User: The target is an RNase H type-1 domain-containing protein from Blastopirellula: MNESTPLYLLFCESADSPYGGTWRFVLECVGQSERLVASGEETWRDRDRLALLSVVRGLEALPEPSRVTLLTPSRYVSRGFRYGLSVWRESGFRWERFGRLAPVRDADLWQRIAQAMQFHRVDCRPWRFEAIDAEEHDDDQLPVERTHFGQRRNRRTIRIEDQELTAAAG
The starting design is a 76-residue minibinder: PSNMQLWYHEIDGRHAVFGRVPNEDDPSVIRSLAIILKKEEDGGYTINVFDVDRDVETSEEALEVLKEFVEEVKNE

A model of the two together, with the target as the first chain:
């Protein structure tokens, strides 16, 4: 169903490759069957930067001002959105050290994200699903759900208010 | 090759995605997730993300799994 401002889900990932690394994104417009998938290969190996590049490329691929729910396994990206952007925008993506200014890590890409956010409302939701790293015995855990396809224990609910996107109403 | 695979379906008017995604802390570990999006009557959206204790290899398998989770969110 088309609202005044479309909602996209943006899935982003990166991976190592023999000659560097790769990035990939999937854009899914809610309410439509259409999706955009793109990927690329880089000659350098920096997992955090590759994850960020996938986000930059996904946001820049949006065809119109949109609401975007960004889903990424990258803590570097999600922490940048949560704690970094507001500070960095104010400081010009630089920080001071002993009277000298230097760019923040990946300032070039974060600046492109900030530029995209002038047109899009981006909400970054980290996927914080811990691997089961303990060898737990099932004898102490009673079956709490009878789903044939998985457990409900690690359910995460993300609420997106319509009011959070009123800037794009015009 | 990508470590992330996504299968998309529409079930009972809801957008549903099954994802095989790398674990945040250990990318060599793959997690299966079911993502169910509900459009609320007030114009907002609710996204439910479930850990799935089962993997799939095809869109048809993903659809069957997603149907179970759509039914769960409908009964809340």
């Amino acid at each position: 169903m088309n609202e005044s401002t479309p909602l996209y889900l943006l899935f982003c990932e990166s991976a190592d490759s023999p000659y560097g690394g790769t990035w990939r994104f999937v854009l899914e417009c809610v309410g439509q069957s259409e999706r955009l998938v793109a990927s690329g290969e880089e000659t350098w190996r920096d997992r955090d930067r590759l994850a960020l590049l996938s986000v930059v490329r996904g946001l820049e691929a949006l065809p119109e001002p949109s609401r975007v729910t960004l889903l990424t396994p990258s803590r570097y990206v999600s922490r940048g959105f949560r704690y970094g952007l507001s500070v960095w925008r104010e400081s010009g993506f630089r920080w001071e050290r002993f009277g000298r200014l230097a760019p923040v890590r990946d300032a070039d890409l974060w600046q492109r994200i900030a530029q995209a956010m002038q047109f899009h409302r981006v909400d970054c939701r980290p996927w914080r699903f811990e691997a089961i790293d303990a060898e737990e015995h099932d004898d102490d855990q009673l079956p709490v759900e009878r789903t044939h396809f998985g457990q409900r224990r690690n359910r995460r609910t993300i609420r997106i208010e319509d009011q959070e996107l009123t800037a794009a109403a015009g | 090759p990508s470590n992330m695979q996504l299968w998309y379906h529409e079930i009972d008017g809801r957008h549903a995605v099954f994802g095989r995604v790398p674990n945040e802390d250990d990318p060599s570990v793959i997690r299966s997730l079911a993502i169910i999006l509900k459009k609320e009557e007030d114009g907002g959206y609710t996204i439910n993300v479930f850990d799935v204790d089962r993997d799939v290899e095809t869109s048809e398998e993903a659809l069957e799994v997603l149907k179970e989770f759509v039914e769960e969110v409908k009964n809340e």
What does the site look like?

Reply: The target's strands offer hydrophobic side chains such as F11, V26 and L71 among charged ones such as E13, R24 and E28. Its loops contribute W127, R128 and F129, and an arginine-rich strand runs from R155 to I160. Every structure and binding outcome here is computed, not measured.

User: Take the starting design as the baseline. What is the net effect of the binder mutations M4→L and V65→L?

Reply: A net loss in predicted binding. Loop position 4 trades a flexible side chain for a branched one, and helix position 65 grows slightly. Neither design can be placed reliably on the target, so contacts cannot explain the loss.

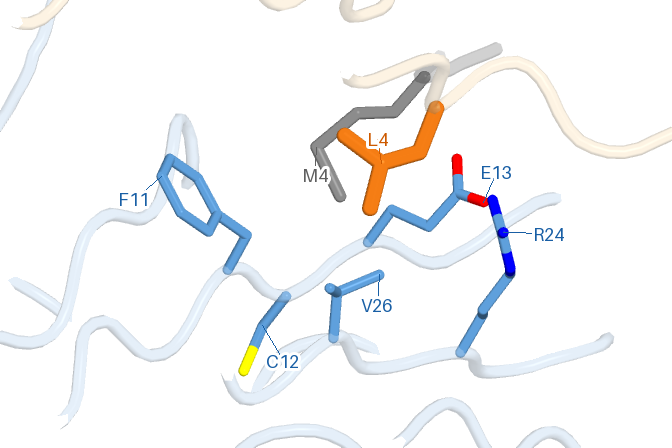
M4→L near target F11, E13 and R24, with the old side chain gray, the new one orange and target residues blue. Only one of the repeated predictions is pictured each time, with dashes for its possible hydrogen bonds; the text goes by what most predictions agree on, which may be fewer bonds.

User: Rate L33→A with E40→R as a modification.

Reply: Harmful, the prediction says. Both sit in the third strand, where one removes hydrophobic bulk and the other reverses a charge. The binding geometry remains uncertain, leaving the cause open.

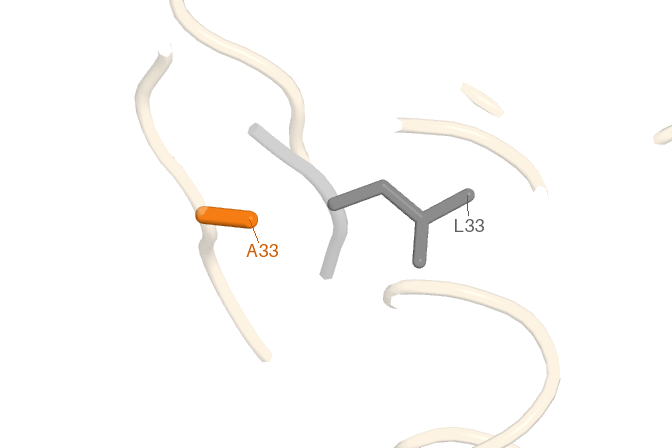
L33→A, with the old binder overlaid on the new pose and no target residue close enough to draw.

User: How does the V49→N mutant stack up against the baseline?

Reply: Behind it on predicted binding. Asparagine generally suits strands less well than valine and may unsettle the binder's fourth strand, but there are no dependable contacts to compare.

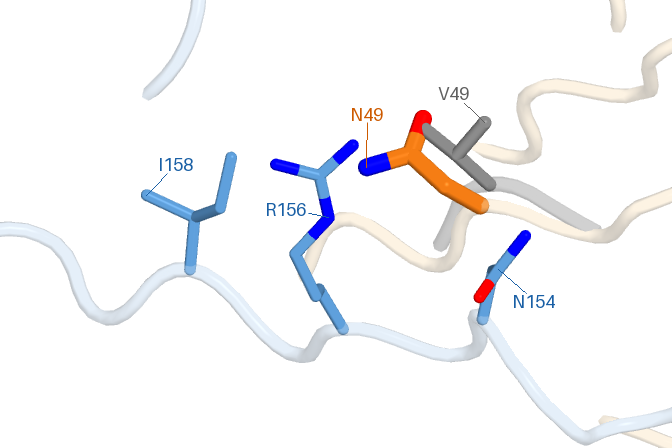
V49→N near target N154, R156 and I158, with the old binder overlaid on the new pose.

User: Summarise the binding consequence of Y8→F.

Reply: Greatly enhanced predicted binding, and this mutant becomes the baseline. The binder now takes a well-defined position, with F8 in its first strand lying against target F11, E28 and R35. Only a hydroxyl is removed, which suggests that it is costly to bury there, whereas a plain ring can nestle among target F11 and the carbon stems of the charged residues.

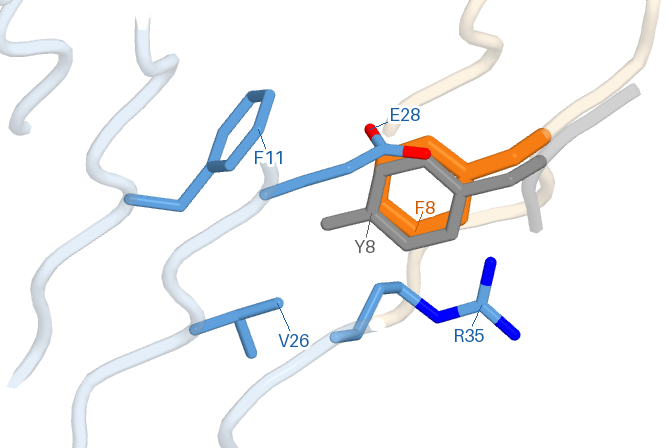
Y8→F with target F11, V26, E28 and R35.

User: If the baseline acquires F50→W, which way would binding move?

Reply: Probably nowhere: the prediction stays flat, so F50 remains. Either ring at this fourth-strand position rests against target R155, and the larger one finds no new partner.

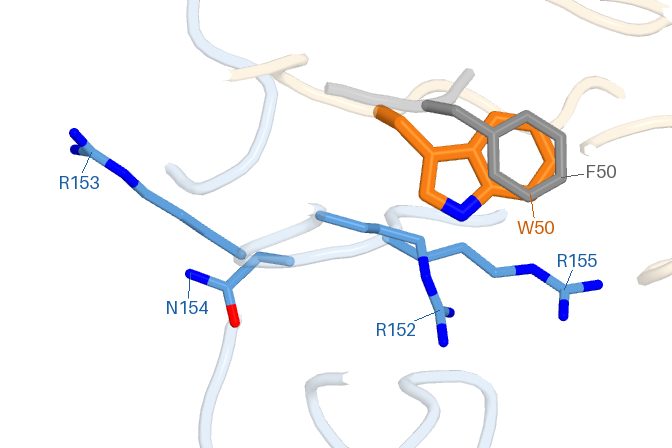
F50→W with target R152, R153, N154 and R155.

User: What is the net effect of V49→I with E72→Y?

Reply: A net gain in predicted binding, and both are carried forward. I49 keeps the main-chain hydrogen bond to target R156 while adding bulk that suits a strand. In the helix, E72's salt bridge to target R153 gives way to a glancing contact between Y72 and target R155. Binder H15 also settles against target E28. Neither mutation can take the credit alone.

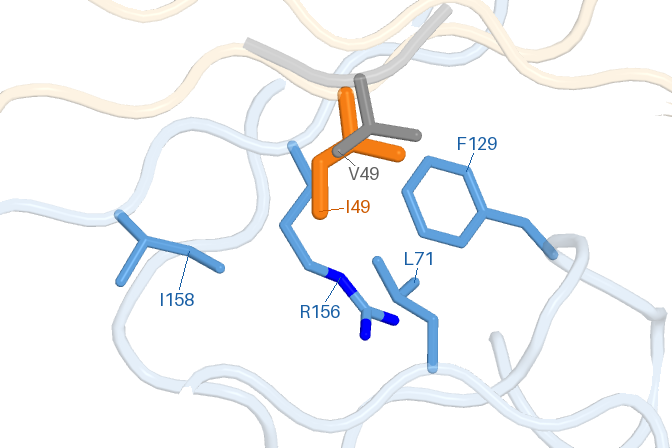
V49→I with target L71, F129, R156 and I158.

User: How would you rate R54→D?

Reply: Neutral in the prediction, so R54 stays. This loop arginine only grazes target F149, and aspartate makes no lasting contact, which may be why reversing the charge matters so little.

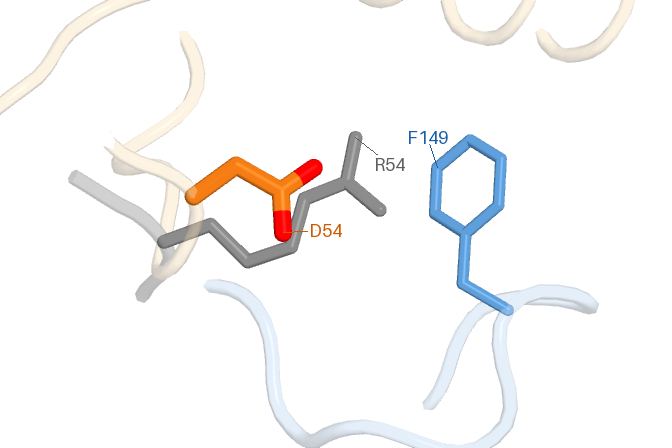
R54→D with target F149.

User: How does D53→K compare with the baseline?

Reply: Roughly level in predicted binding, and it is not kept. The binder's loop loses its salt bridge to target R128, and lysine finds no stable partner. The binder shifts, giving up main-chain bonds to target I158 and I160, while its I35 and I49 meet target L71 and R125, respectively. The new packing may offset the losses.

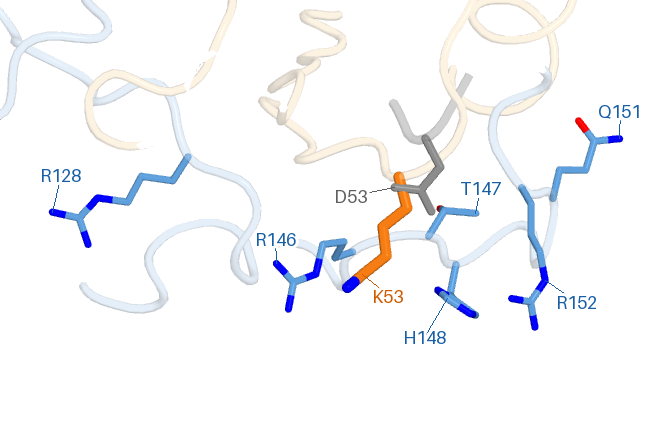
D53→K with target R128, R146, H148 and R152.

User: Sum up what V21→H does to binding.

Reply: Predicted binding is sharply reduced. V21, in the second strand, sits against target P73 and W127, and with histidine the binder has no reliable placement. A larger, polar ring probably fits poorly against these nonpolar surfaces.

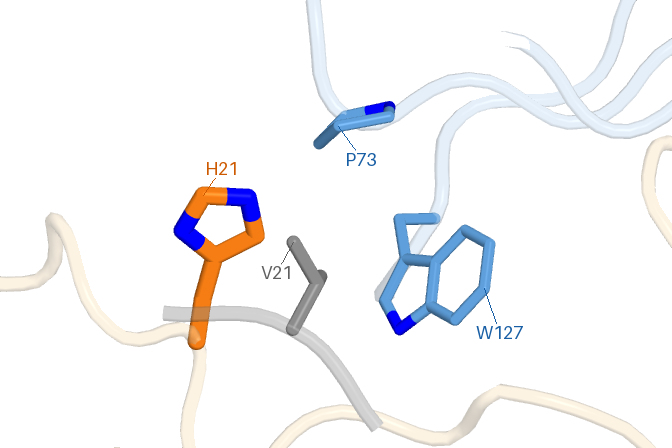
V21→H overlaid on the baseline pose, with target P73 and W127.

User: Suppose the baseline acquires R31→D and E76→D. Where does binding go?

Reply: Upward, by prediction, making this the new baseline. Third-strand position 31 keeps its backbone hydrogen bond to target W127 and its packing against R128, but no longer puts a positive charge beside that arginine. Terminal D76 preserves the salt bridge to target R155. Elsewhere, binder E24 gains contacts with target R47, including a salt bridge, while F8 leaves target F11. Relief of repulsion is plausible, though neither mutation is tested alone.

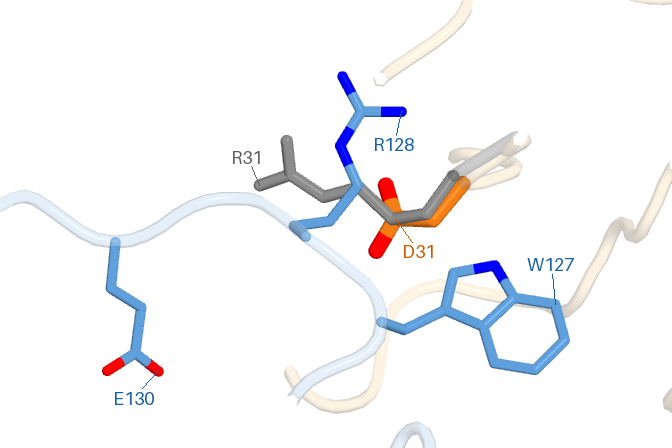
R31→D with target W127, R128 and E130.

User: What is the net effect of S2→N with D42→T?

Reply: A large net loss in predicted binding. Both are loop positions. S2 hydrogen-bonds to target E13 and R24, whereas asparagine merely brushes E13. Position 42 loses a faint contact with target D162, and binder E24 loses its salt bridge to target R47. The serine's lost bonds seem a likely cause, but the pair prevents a firm assignment.

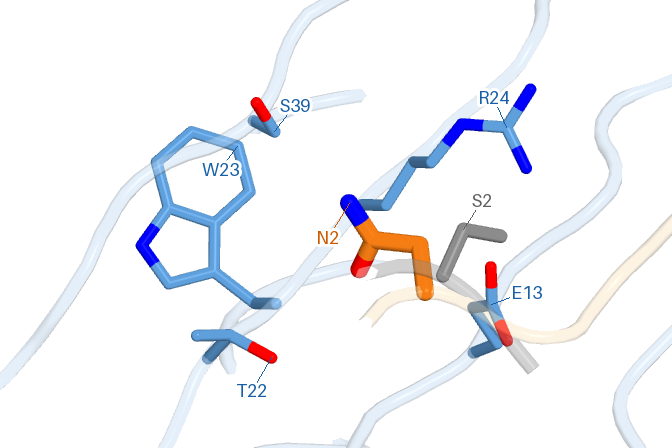
S2→N with target E13, T22 and R24.

User: Rate S2→A together with V52→A.

Reply: Very harmful to predicted binding, and the complex is no longer well defined. Alanine lacks the hydroxyl that S2 offers target E13 and R24, while loop residue V52 only skims target R128 in the baseline. This again points toward serine, although V52 could matter to the fold.

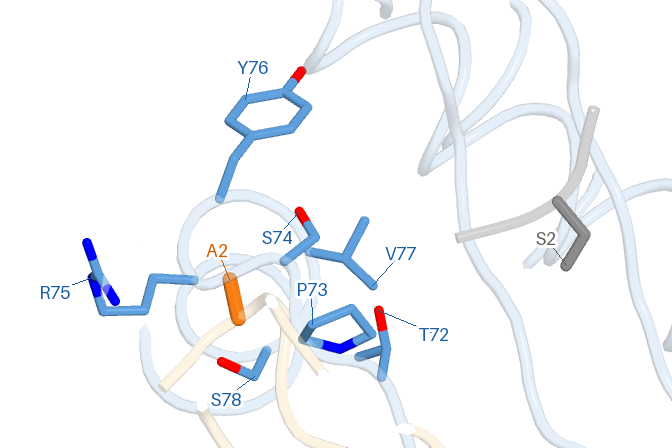
S2→A overlaid on the baseline pose, with target residues T72 through S78.

User: How does the mutant with I49→K and D51→N stack up?

Reply: About level in predicted binding, so the baseline stands. In the fourth strand, N51 still lies against target R128 and F129 but lacks D51's salt bridges to R128 and R156. The binder shifts, and K49 leaves target R156 to form a salt bridge with E145 and hydrogen bonds to the backbone of P126 and W127. One polar network appears to replace another.

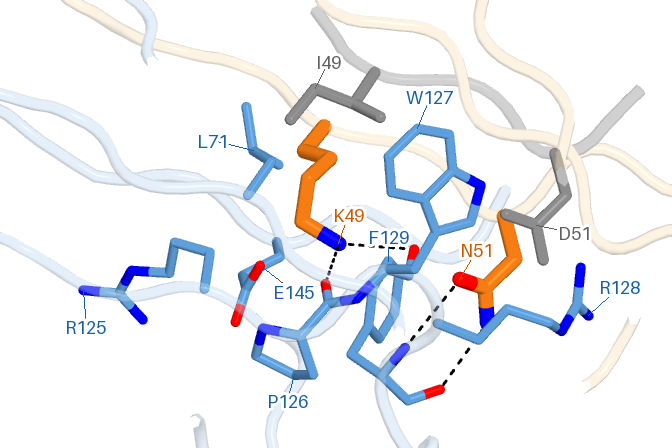
I49→K and D51→N with target L71, P126, W127, R128, F129 and E145.

User: Summarise the consequence of F69→L with Y72→E.

Reply: Essentially unaltered predicted binding, and neither is adopted. In the baseline, these helix residues lean on target F149 and R155. Both replacements turn to target R153, L69 by packing and E72 by a salt bridge, apparently an even exchange.

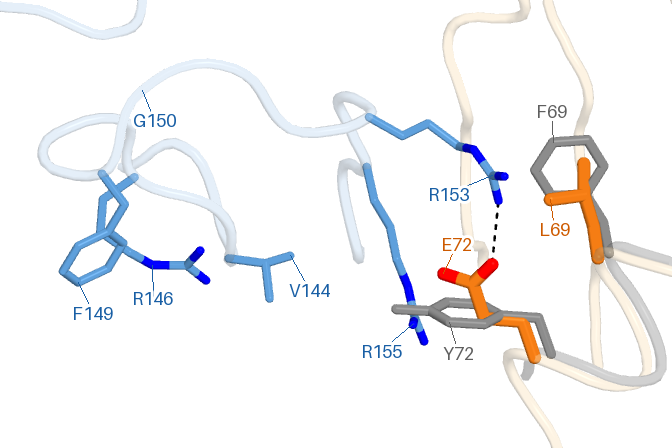
F69→L and Y72→E with target F149, R153 and R155.

User: And if the baseline takes F69→Y, which way does binding move?

Reply: It is expected to stay flat, so F69 is retained. Both rings meet target F149, suggesting room for the hydroxyl but no use for it. Binder E24 loses its salt bridge to target R47 without evident cost.

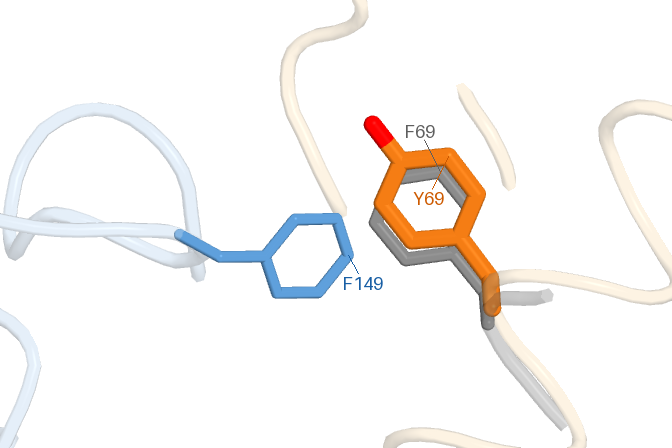
F69→Y with target F149.

User: What is the net effect of D25→N?

Reply: No net effect on predicted binding, and D25 stays. Neutralising this loop residue removes its salt bridge to target R75, and binder E24 loses its own bridge to that arginine. Such pairs may be worth little where water competes for the charges.

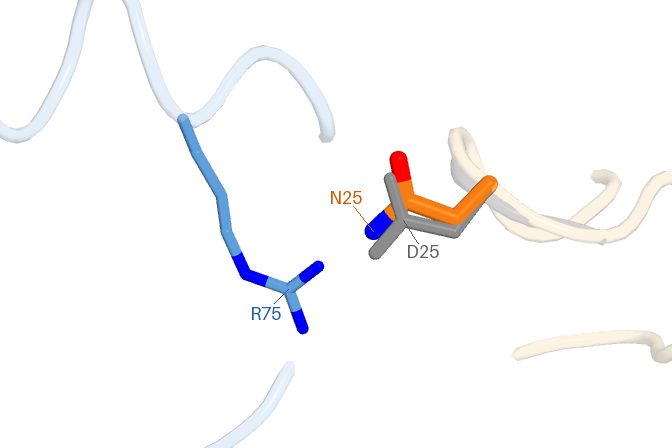
D25→N with target R75.

User: How do you rate L33→E with I47→N?

Reply: Severely harmful in the prediction, leaving no trustworthy binding geometry. In the baseline, L33 rests on target W127, while fourth-strand I47 contacts target T69 and I160 and pairs with the backbone of I158. Polar replacements probably spoil this packing, though their separate effects are unknown.

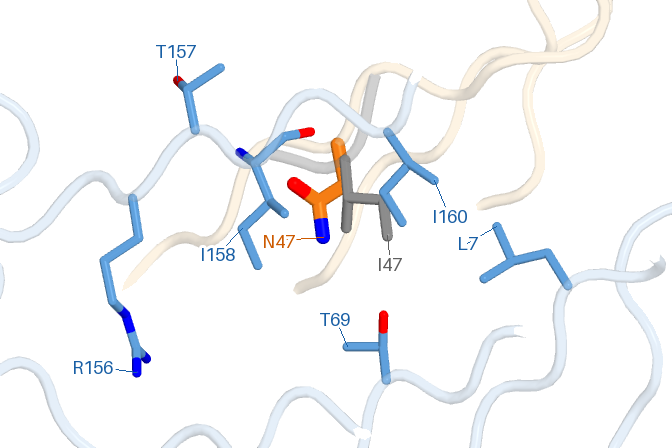
I47→N overlaid on the baseline pose, with target T69, I158 and I160.

User: Which design comes out best overall?

Reply: The one carrying Y8→F, R31→D, V49→I, E72→Y and E76→D, which has a confidently modelled interface and is predicted to bind far better than the start: PSNMQLWFHEIDGRHAVFGRVPNEDDPSVIDSLAIILKKEEDGGYTINIFDVDRDVETSEEALEVLKEFVEYVKND

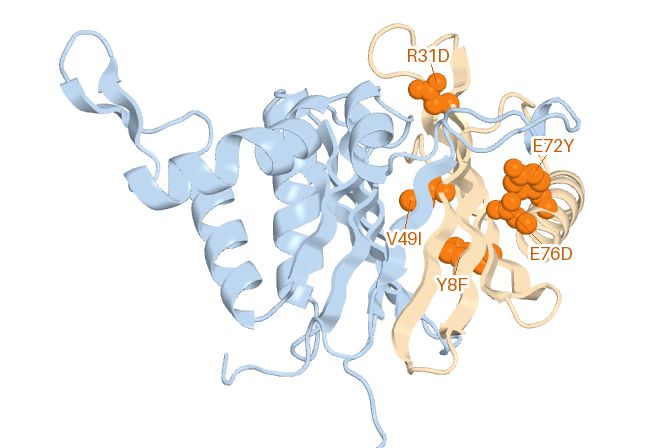
The final complex, with the target pale blue, the binder pale orange and side chains that differ from the start as orange spheres.

User: What does this target want from a binder?

Reply: The predictions favor a largely hydrophobic sheet face. The clearest preferences are phenylalanine over tyrosine at binder position 8, against target E28 and R35, and compact valine over histidine at 21, against target P73 and W127. Nonpolar L33 and I47 are supported as a pair. Along the sheet's edge, binder Y45, I47 and I49 pair with the backbone of target I160, I158 and R156.

Around that face, they favor a small hydrogen-bonding serine at position 2 for target E13 and R24, and aspartate over arginine at 31 beside target R128, though both lessons rest on paired mutations. Acidic residues complement the target's arginines, yet the salt bridges from binder positions 25, 51 and 53 appear dispensable or exchangeable, and positions 50, 54 and 69 tolerate the replacements tried. The things to avoid are a hydroxyl on the ring at 8, polar groups in the hydrophobic contacts at 21, 33 and 47, and probably any loss of the serine at 2.